The target is a ferritin family protein from Laceyella putida: MYAWTYQSNRAYMYKDLNKFLQDLLKAASGEAQAIDFYTRVVQIAPTDKARRDFQHALEDEKEHYQSFTNLYTSLTGKRAPVPPFQPVQFKDYANAVEKAVEDELEAYEMYRDMYLSTSDPVARDILLKGFTDEGEHAIRFTYQRALL

The starting design is a 93-residue minibinder: DDEEDLMSEEEVFEEVDEAFEEAENPVDAFVSLVKIILRIIVQYRDKGMSKYRARQLLSIVMSALRQVVGDDPELRRLYRLLRRLLRELFRNR

Here is the predicted structure of the unmutated complex.
Amino acid sequence: MYAWTYQSNRAYMYKDLNKFLQDLLKAASGEAQAIDFYTRVVQIAPTDKARRDFQHALEDEKEHYQSFTNLYTSLTGKRAPVPPFQPVQFKDYANAVEKAVEDELEAYEMYRDMYLSTSDPVARDILLKGFTDEGEHAIRFTYQRALL
Amino acid sequence: DDEEDLMSEEEVFEEVDEAFEEAENPVDAFVSLVKIILRIIVQYRDKGMSKYRARQLLSIVMSALRQVVGDDPELRRLYRLLRRLLRELFRNR
Repeated sequence: MYAWTYQSNRAYMYKDLNKFLQDLLKAASGEAQAIDFYTRVVQIAPTDKARRDFQHALEDEKEHYQSFTNLYTSLTGKRAPVPPFQPVQFKDYANAVEKAVEDELEAYEMYRDMYLSTSDPVARDILLKGFTDEGEHAIRFTYQRALL
Repeated sequence: DDEEDLMSEEEVFEEVDEAFEEAENPVDAFVSLVKIILRIIVQYRDKGMSKYRARQLLSIVMSALRQVVGDDPELRRLYRLLRRLLRELFRNR
């Protein structure tokens, strides 16, 4: 009963709210893609440590997806119209790790840019956690690549 | 031929300087420095960079990273993870 007033009061905290909302949808779509990708990589991980690293990342991406879509709804009052994604293709585990590092670094930079584009403390908390999680994944997957 | 593809100490200093010059704040610098570190690890593994050269270059960038990590718990978590994984990477034979 008190949710409606915050939408108009929050717009001033964004450099460009429409762009931020589009970036949230792109981010959520990327998270959905990552969930699908890492679900498949876990199946072929060659060691228990590799499996645990990808499983941990998978759980983080589920949390990011939920946080980004919830943030969209809190800003707009509407369900997030998340676009479909193209499934990531890979030949084997080594190829999957290479693509995972690239994808994580792209997300890491995108989420950092989104974090820096807003003064909304709710969005900043979500995006700080998001880009530091993606950084963690990139570090762990680079280490996995180094072990191959 | 192949040696020209490997980062030199001079190139690492230039990239660190550029990371600080382009950053609007310490978080920007942190993000860029982590990427430099990951690139060095890939060169060590994939392009024949020696263990001693990799350690030397990583020491330069890790020192810079320490300067910008500040007190944010999430950034400190990443910094500590990276330190631990680098130690593990160079302990193996």

The site is a helical surface where the target's hydrophobic and aromatic L105, Y108, F131, I139 and Y143 lie among charged residues such as E109, R112, E136 and R145. The binder covers it with helices 2 and 4. Every structure and effect described here comes from computational prediction, not measurement. Each variant is made from, and compared with, the best design so far, called the template.

Problem: Binder R45 in helix 2 rests on target A146. In helix 4, R77 forms salt bridges with target D133 and E136, and L82 touches I139. What do R45→Q, R77→L and L82→R do together?

Solution: The variant scores far below the template, with no reliable binding position. Lost salt bridges and a charge placed against hydrophobic I139 are both plausible causes, but their effects cannot be separated.

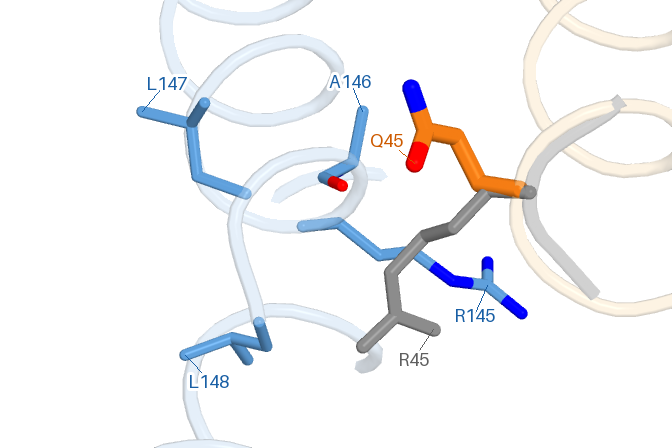
R45→Q overlaid on the template's pose near target R145, A146, L147 and L148, with the old side chain gray, the new one orange and target residues blue. These views use one predicted model apiece and draw its polar contacts as dashes; some don't hold up in repeat predictions, and the text doesn't count them.

Problem: Binder A64, in helix 3, makes no stable contact with the target. What follows from A64→R?

Solution: Predicted binding is greatly improved, and this variant becomes the template. The arginine makes no stable target contact either, so contacts do not explain the gain.

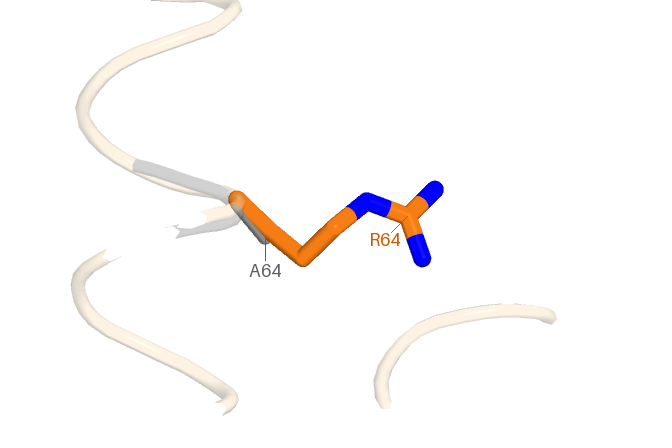
A64→R, with no target residue near enough to show.

Problem: Binder L89, in helix 4, lies against target Y143. How does L89→F fare?

Solution: The modelled interaction gets stronger, and the mutation is kept. F89 reaches target A146 and L147 as well as Y143, suggesting that the larger ring covers this hydrophobic patch better. The binder also shifts: its V27 moves from target F131 to Y108, E109 and R112, and its D28 loses a salt bridge to R112. That rearrangement may contribute too.

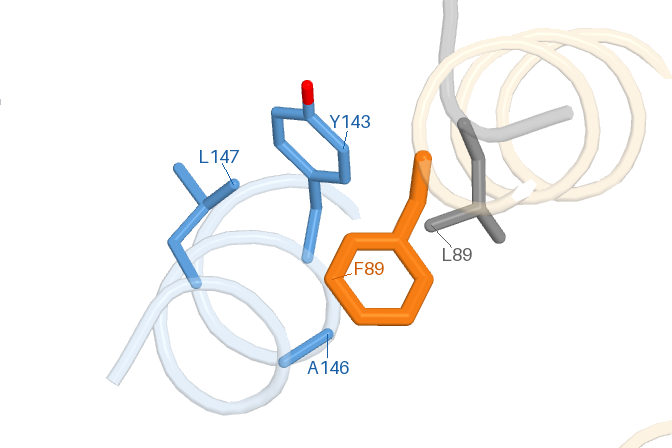
L89→F beside target Y143, A146 and L147.

Problem: Binder L78, in helix 4, sits against target Y108, G135 and I139. What is the effect of L78→D?

Solution: The predicted effect is negative. Of those partners, aspartate keeps only G135. A short, charged side chain probably covers this surface poorly and is costly to remove from water.

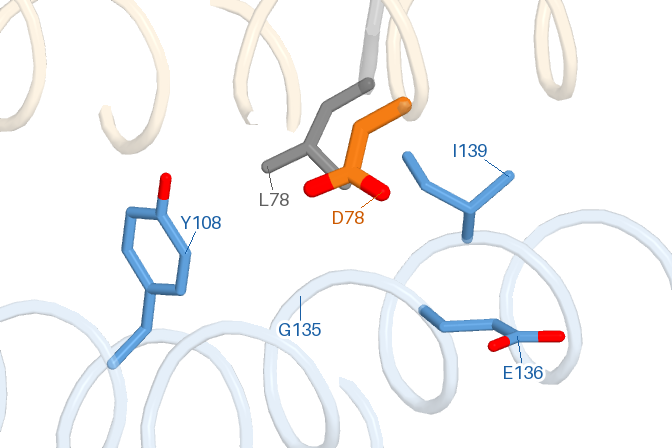
L78→D among target Y108, G135, E136 and I139.

Problem: Binder F20 in helix 1 has no lasting target contact, while I41 in helix 2 touches target R145 and A146. What if F20→V and I41→A accompany L78→D?

Solution: This variant is expected to be a much weaker binder. A41 retains only target A146, while D78 touches G135 and I139. The drop exceeds that of L78→D alone, so one or both smaller side chains likely add a cost, at the interface or within the binder's fold.

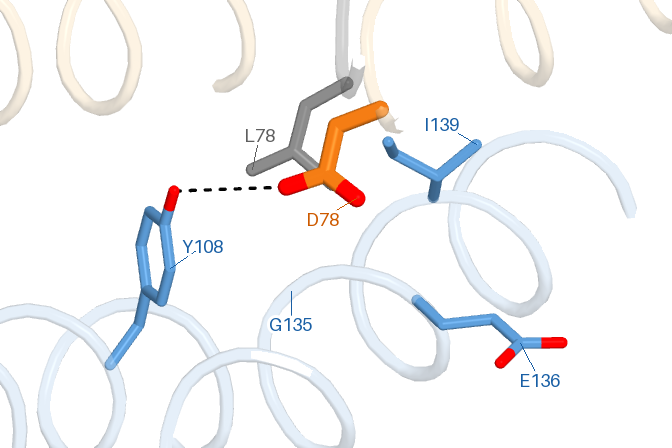
L78→D in the triple variant, with target Y108, G135, E136 and I139.

Problem: Binder R45 now hydrogen-bonds to the target backbone at A146 and L148. Binder R77 bonds to the backbone of target T132 and pairs with E136, and L85 in helix 4 touches target R140 and Y143. What comes of R45→M, R77→N and L85→I?

Solution: Predicted binding is sharply reduced, and the binder's placement becomes uncertain. Methionine cannot donate arginine's hydrogen bonds and asparagine cannot form its salt bridge, which may account for some of the loss.

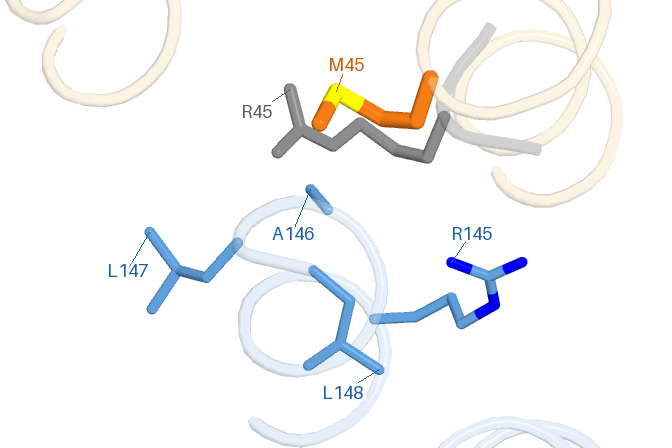
R45→M near target R145, A146, L147 and L148.

Problem: Binder V27, early in helix 2, touches target Y108, E109 and R112. Where does V27→T leave the design?

Solution: Predicted binding is essentially unchanged, and the template stays. Threonine, similar in shape to valine, keeps Y108 and E109 and hydrogen-bonds to R112. The new bond may only repay the cost of taking its hydroxyl out of water.

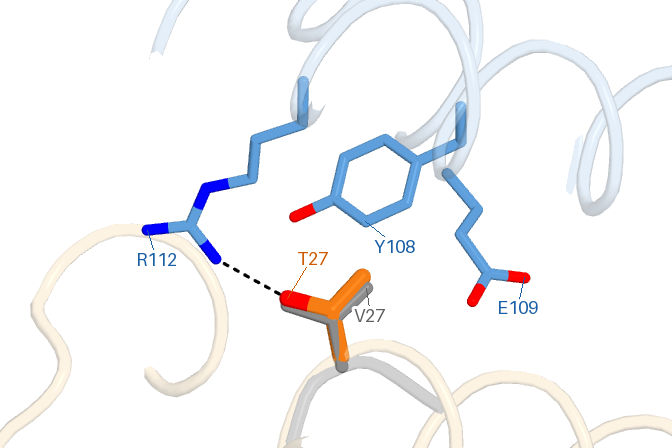
V27→T beside target Y108, E109 and R112.

Problem: Binder E74, in helix 4, lies along target Y108, F131 and T132. How does E74→V compare?

Solution: It scores below the template. Valine keeps both aromatic partners but loses T132, and binder R77 loses its bond to that residue's backbone. The short, branched side chain may fit this spot less well.

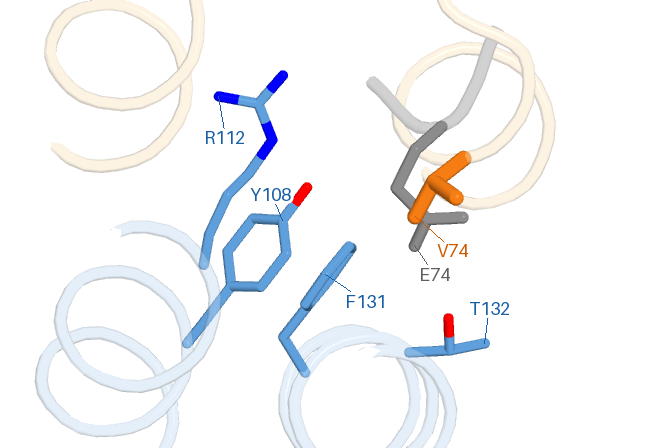
E74→V with target Y108, R112, F131 and T132.

Problem: Binder L38, in helix 2, contacts target E98, V101 and R145. Binder R77 holds target T132 and E136, and L85 meets R140 and Y143. What happens with L38→Q, R77→K and L85→A?

Solution: The predicted effect is strongly negative, and no dependable pose emerges. Removing a leucine from each binding helix plausibly costs hydrophobic packing, though no single mutation can be blamed.

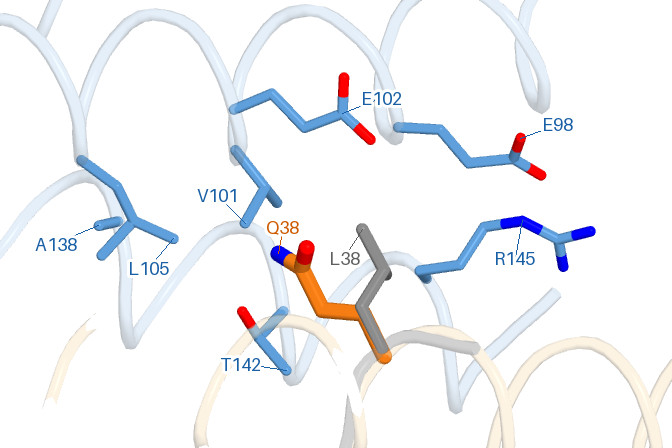
L38→Q overlaid on the template's pose, with target residues including E98, V101, L105 and R145.

Problem: Binder F90, in helix 4, has no persistent contact with the target. What does F90→A do?

Solution: The modelled interaction gets much weaker. A90 has no stable target contact either, but the binder shifts, and its V27 leaves target Y108, E109 and R112 for Y115 and F131. The ring may support the binder's own helical packing and thereby position the binding face.

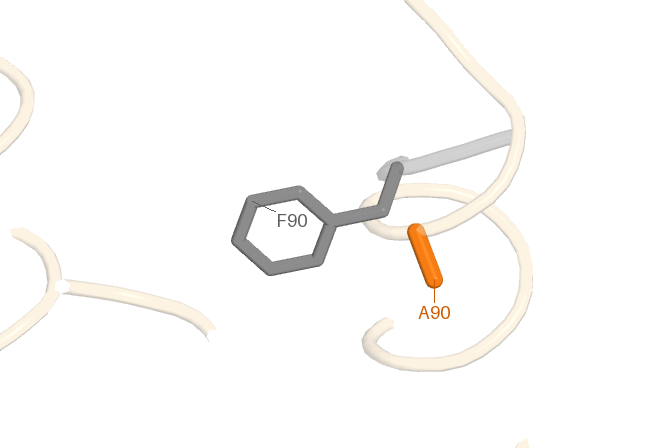
F90→A, with the old binder overlaid on the new pose and no target residue close enough to show.

Problem: Binder I41 touches target R145 and A146, E74 meets Y108, F131 and T132, and E88 in helix 4 just grazes Y143. What results from I41→K, E74→D and E88→Q?

Solution: The variant scores far below the template and cannot be placed with confidence. Lysine near the positive target R145 could be repelled, and aspartate has less reach than glutamate, but neither effect is isolated.

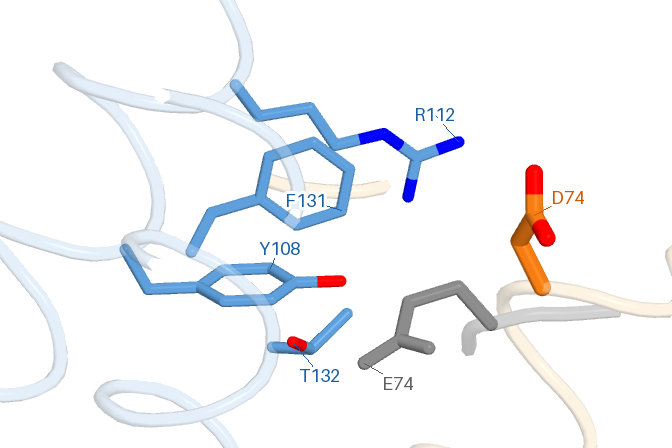
E74→D overlaid on the template's pose, near target Y108, R112, F131 and T132.

Problem: In binder helix 2, L38 and V42 both touch target E98 and R145, L38 also meets V101, and D46 pairs with R145 close to E98. How do L38→I, V42→N and D46→E fare?

Solution: Predicted binding is greatly reduced. I38 contacts target V101 and T142, N42 hydrogen-bonds to R145, and E46 keeps the salt bridge. Binder R45 loses its packing against A146. The polar contacts apparently cannot make up for the altered fit.

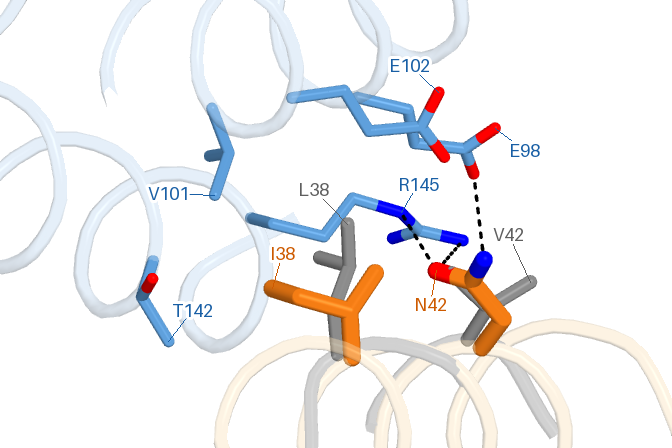
L38→I and V42→N with target E98, V101, E102, T142 and R145.

Problem: What if binder V42, against target E98 and R145, is changed alone by V42→L?

Solution: The variant is expected to be a weaker binder. Leucine touches T142 and R145, and the pose shifts, returning binder V27 to target F131 as in the starting design. Together with the asparagine variant, this hints that a compact, nonpolar residue suits the position.

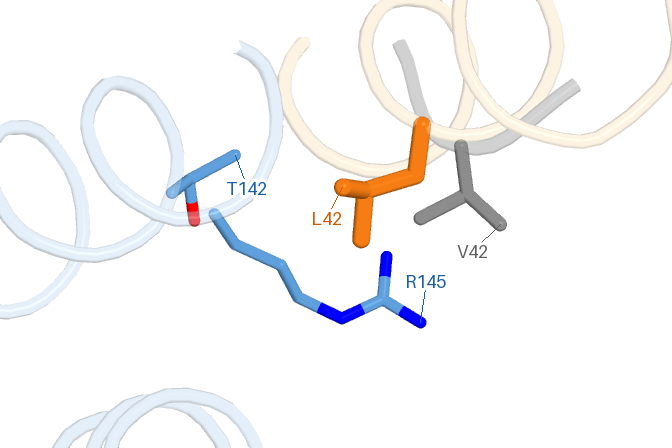
V42→L near target T142 and R145, with the old binder overlaid on the new pose.

Problem: Binder V27 touches target Y108, E109 and R112, its neighbour D28 sits near the similarly charged E109, and V69 in helix 3 has no stable target contact. What do V27→T, D28→H and V69→A bring?

Solution: The variant scores above the template and replaces it. T27 hydrogen-bonds to target R112, while H28 lies against E109 and hydrogen-bonds to D113. Since V27→T alone makes little difference, relief of repulsion at position 28 is a plausible explanation, but V69→A or the combination could also matter.

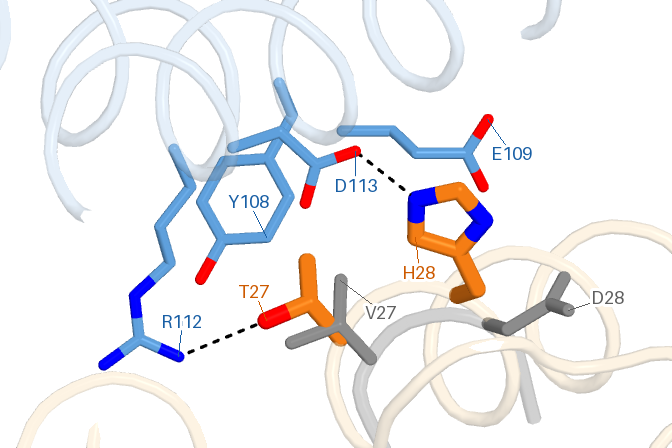
V27→T and D28→H beside target Y108, E109, R112 and D113.

Problem: Binder E74 now hydrogen-bonds to target Y108 and also touches R112 and F131. What is the effect of E74→L?

Solution: The modelled interaction gets weaker. Leucine keeps only F131 and cannot form the hydrogen bond. As with valine here, binder R77 loses its bond to target T132, so part of the cost may be indirect.

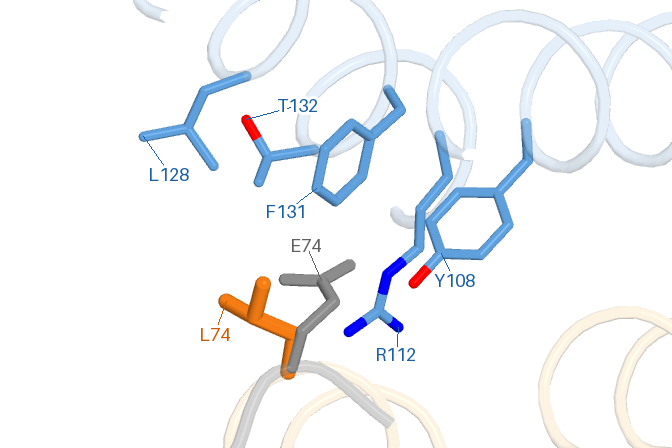
E74→L with target Y108, R112, L128, F131 and T132.

Problem: Binder E11 in helix 1 has no lasting target contact, H28 engages target E109 and D113, and E74 meets Y108, R112 and F131. What follows from E11→D, H28→D and E74→F?

Solution: Predicted binding is about the same, and the template is retained. D28 again sits near the like charge of target E109, while F74 lies against L128, F131 and T132. Broader aromatic packing may offset the lost hydrogen bonds, although this variant cannot establish that.

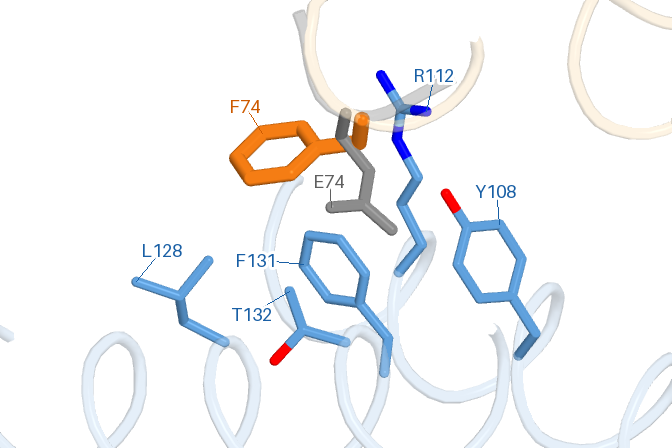
E74→F with target Y108, R112, L128, F131 and T132.

Problem: Binder K35, in helix 2, rests on target E102 and L105 and forms salt bridges with E102 and E106. How does K35→A fare?

Solution: The predicted effect is large and negative. Alanine makes no stable target contact, and binder H28 loses its bond to D113. Lysine probably serves twice here, with its chain supplying packing and its charged tip pairing with the glutamates.

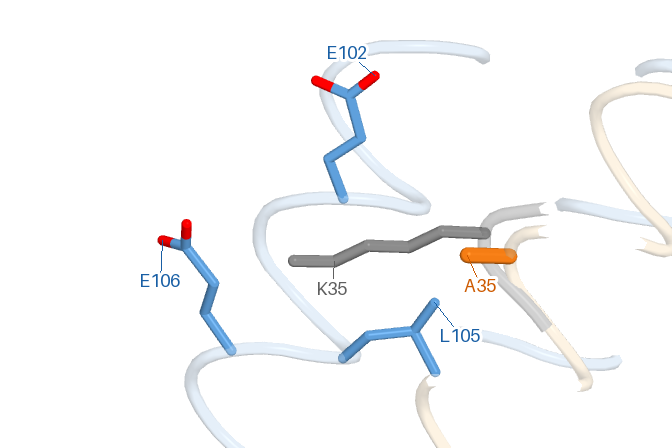
K35→A near target E102, L105 and E106.

The best design overall carries V27→T, D28→H, A64→R, V69→A and L89→F, and is expected to be a much stronger binder than the starting design: DDEEDLMSEEEVFEEVDEAFEEAENPTHAFVSLVKIILRIIVQYRDKGMSKYRARQLLSIVMSRLRQVAGDDPELRRLYRLLRRLLREFFRNR

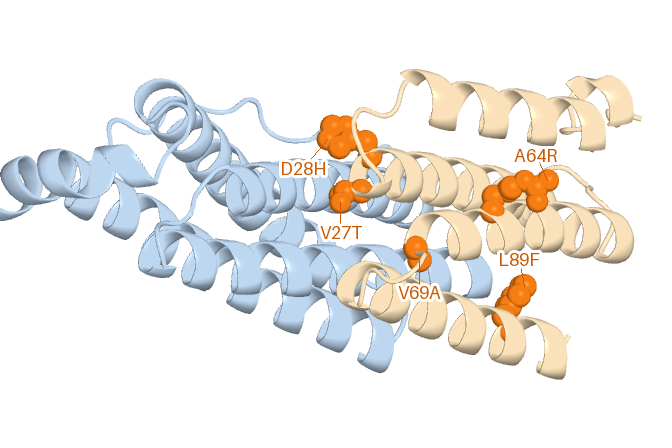
The final complex, with the target pale blue, the binder pale orange and the side chains that differ from the start as orange spheres.

What, then, does this target want? The predictions favor two helices with a hydrophobic centre and well-matched polar edges. On binder helix 2, single mutations support a long, positive residue at 35, facing target E102 and E106, and compact valine over leucine at 42. On helix 4, they support leucine over aspartate at 78, against target Y108, G135 and I139, and phenylalanine over leucine at 89, near A146. At binder position 74, glutamate is preferred to valine or leucine, while phenylalanine may be tolerated.

Combined mutations give less direct support for keeping the binder's hydrophobic L38, I41, L82 and L85, and its R45 and R77, which bond to the target backbone. Binder T27 and H28 offer hydrogen bonds to target R112 and D113, though neither is shown to help alone. Away from the interface, the predictions strongly favor arginine at 64 and phenylalanine at 90 over alanine. They argue against putting charge into the hydrophobic centre, stripping away the salt bridges at 35, and treating a residue as dispensable just because it does not touch the target.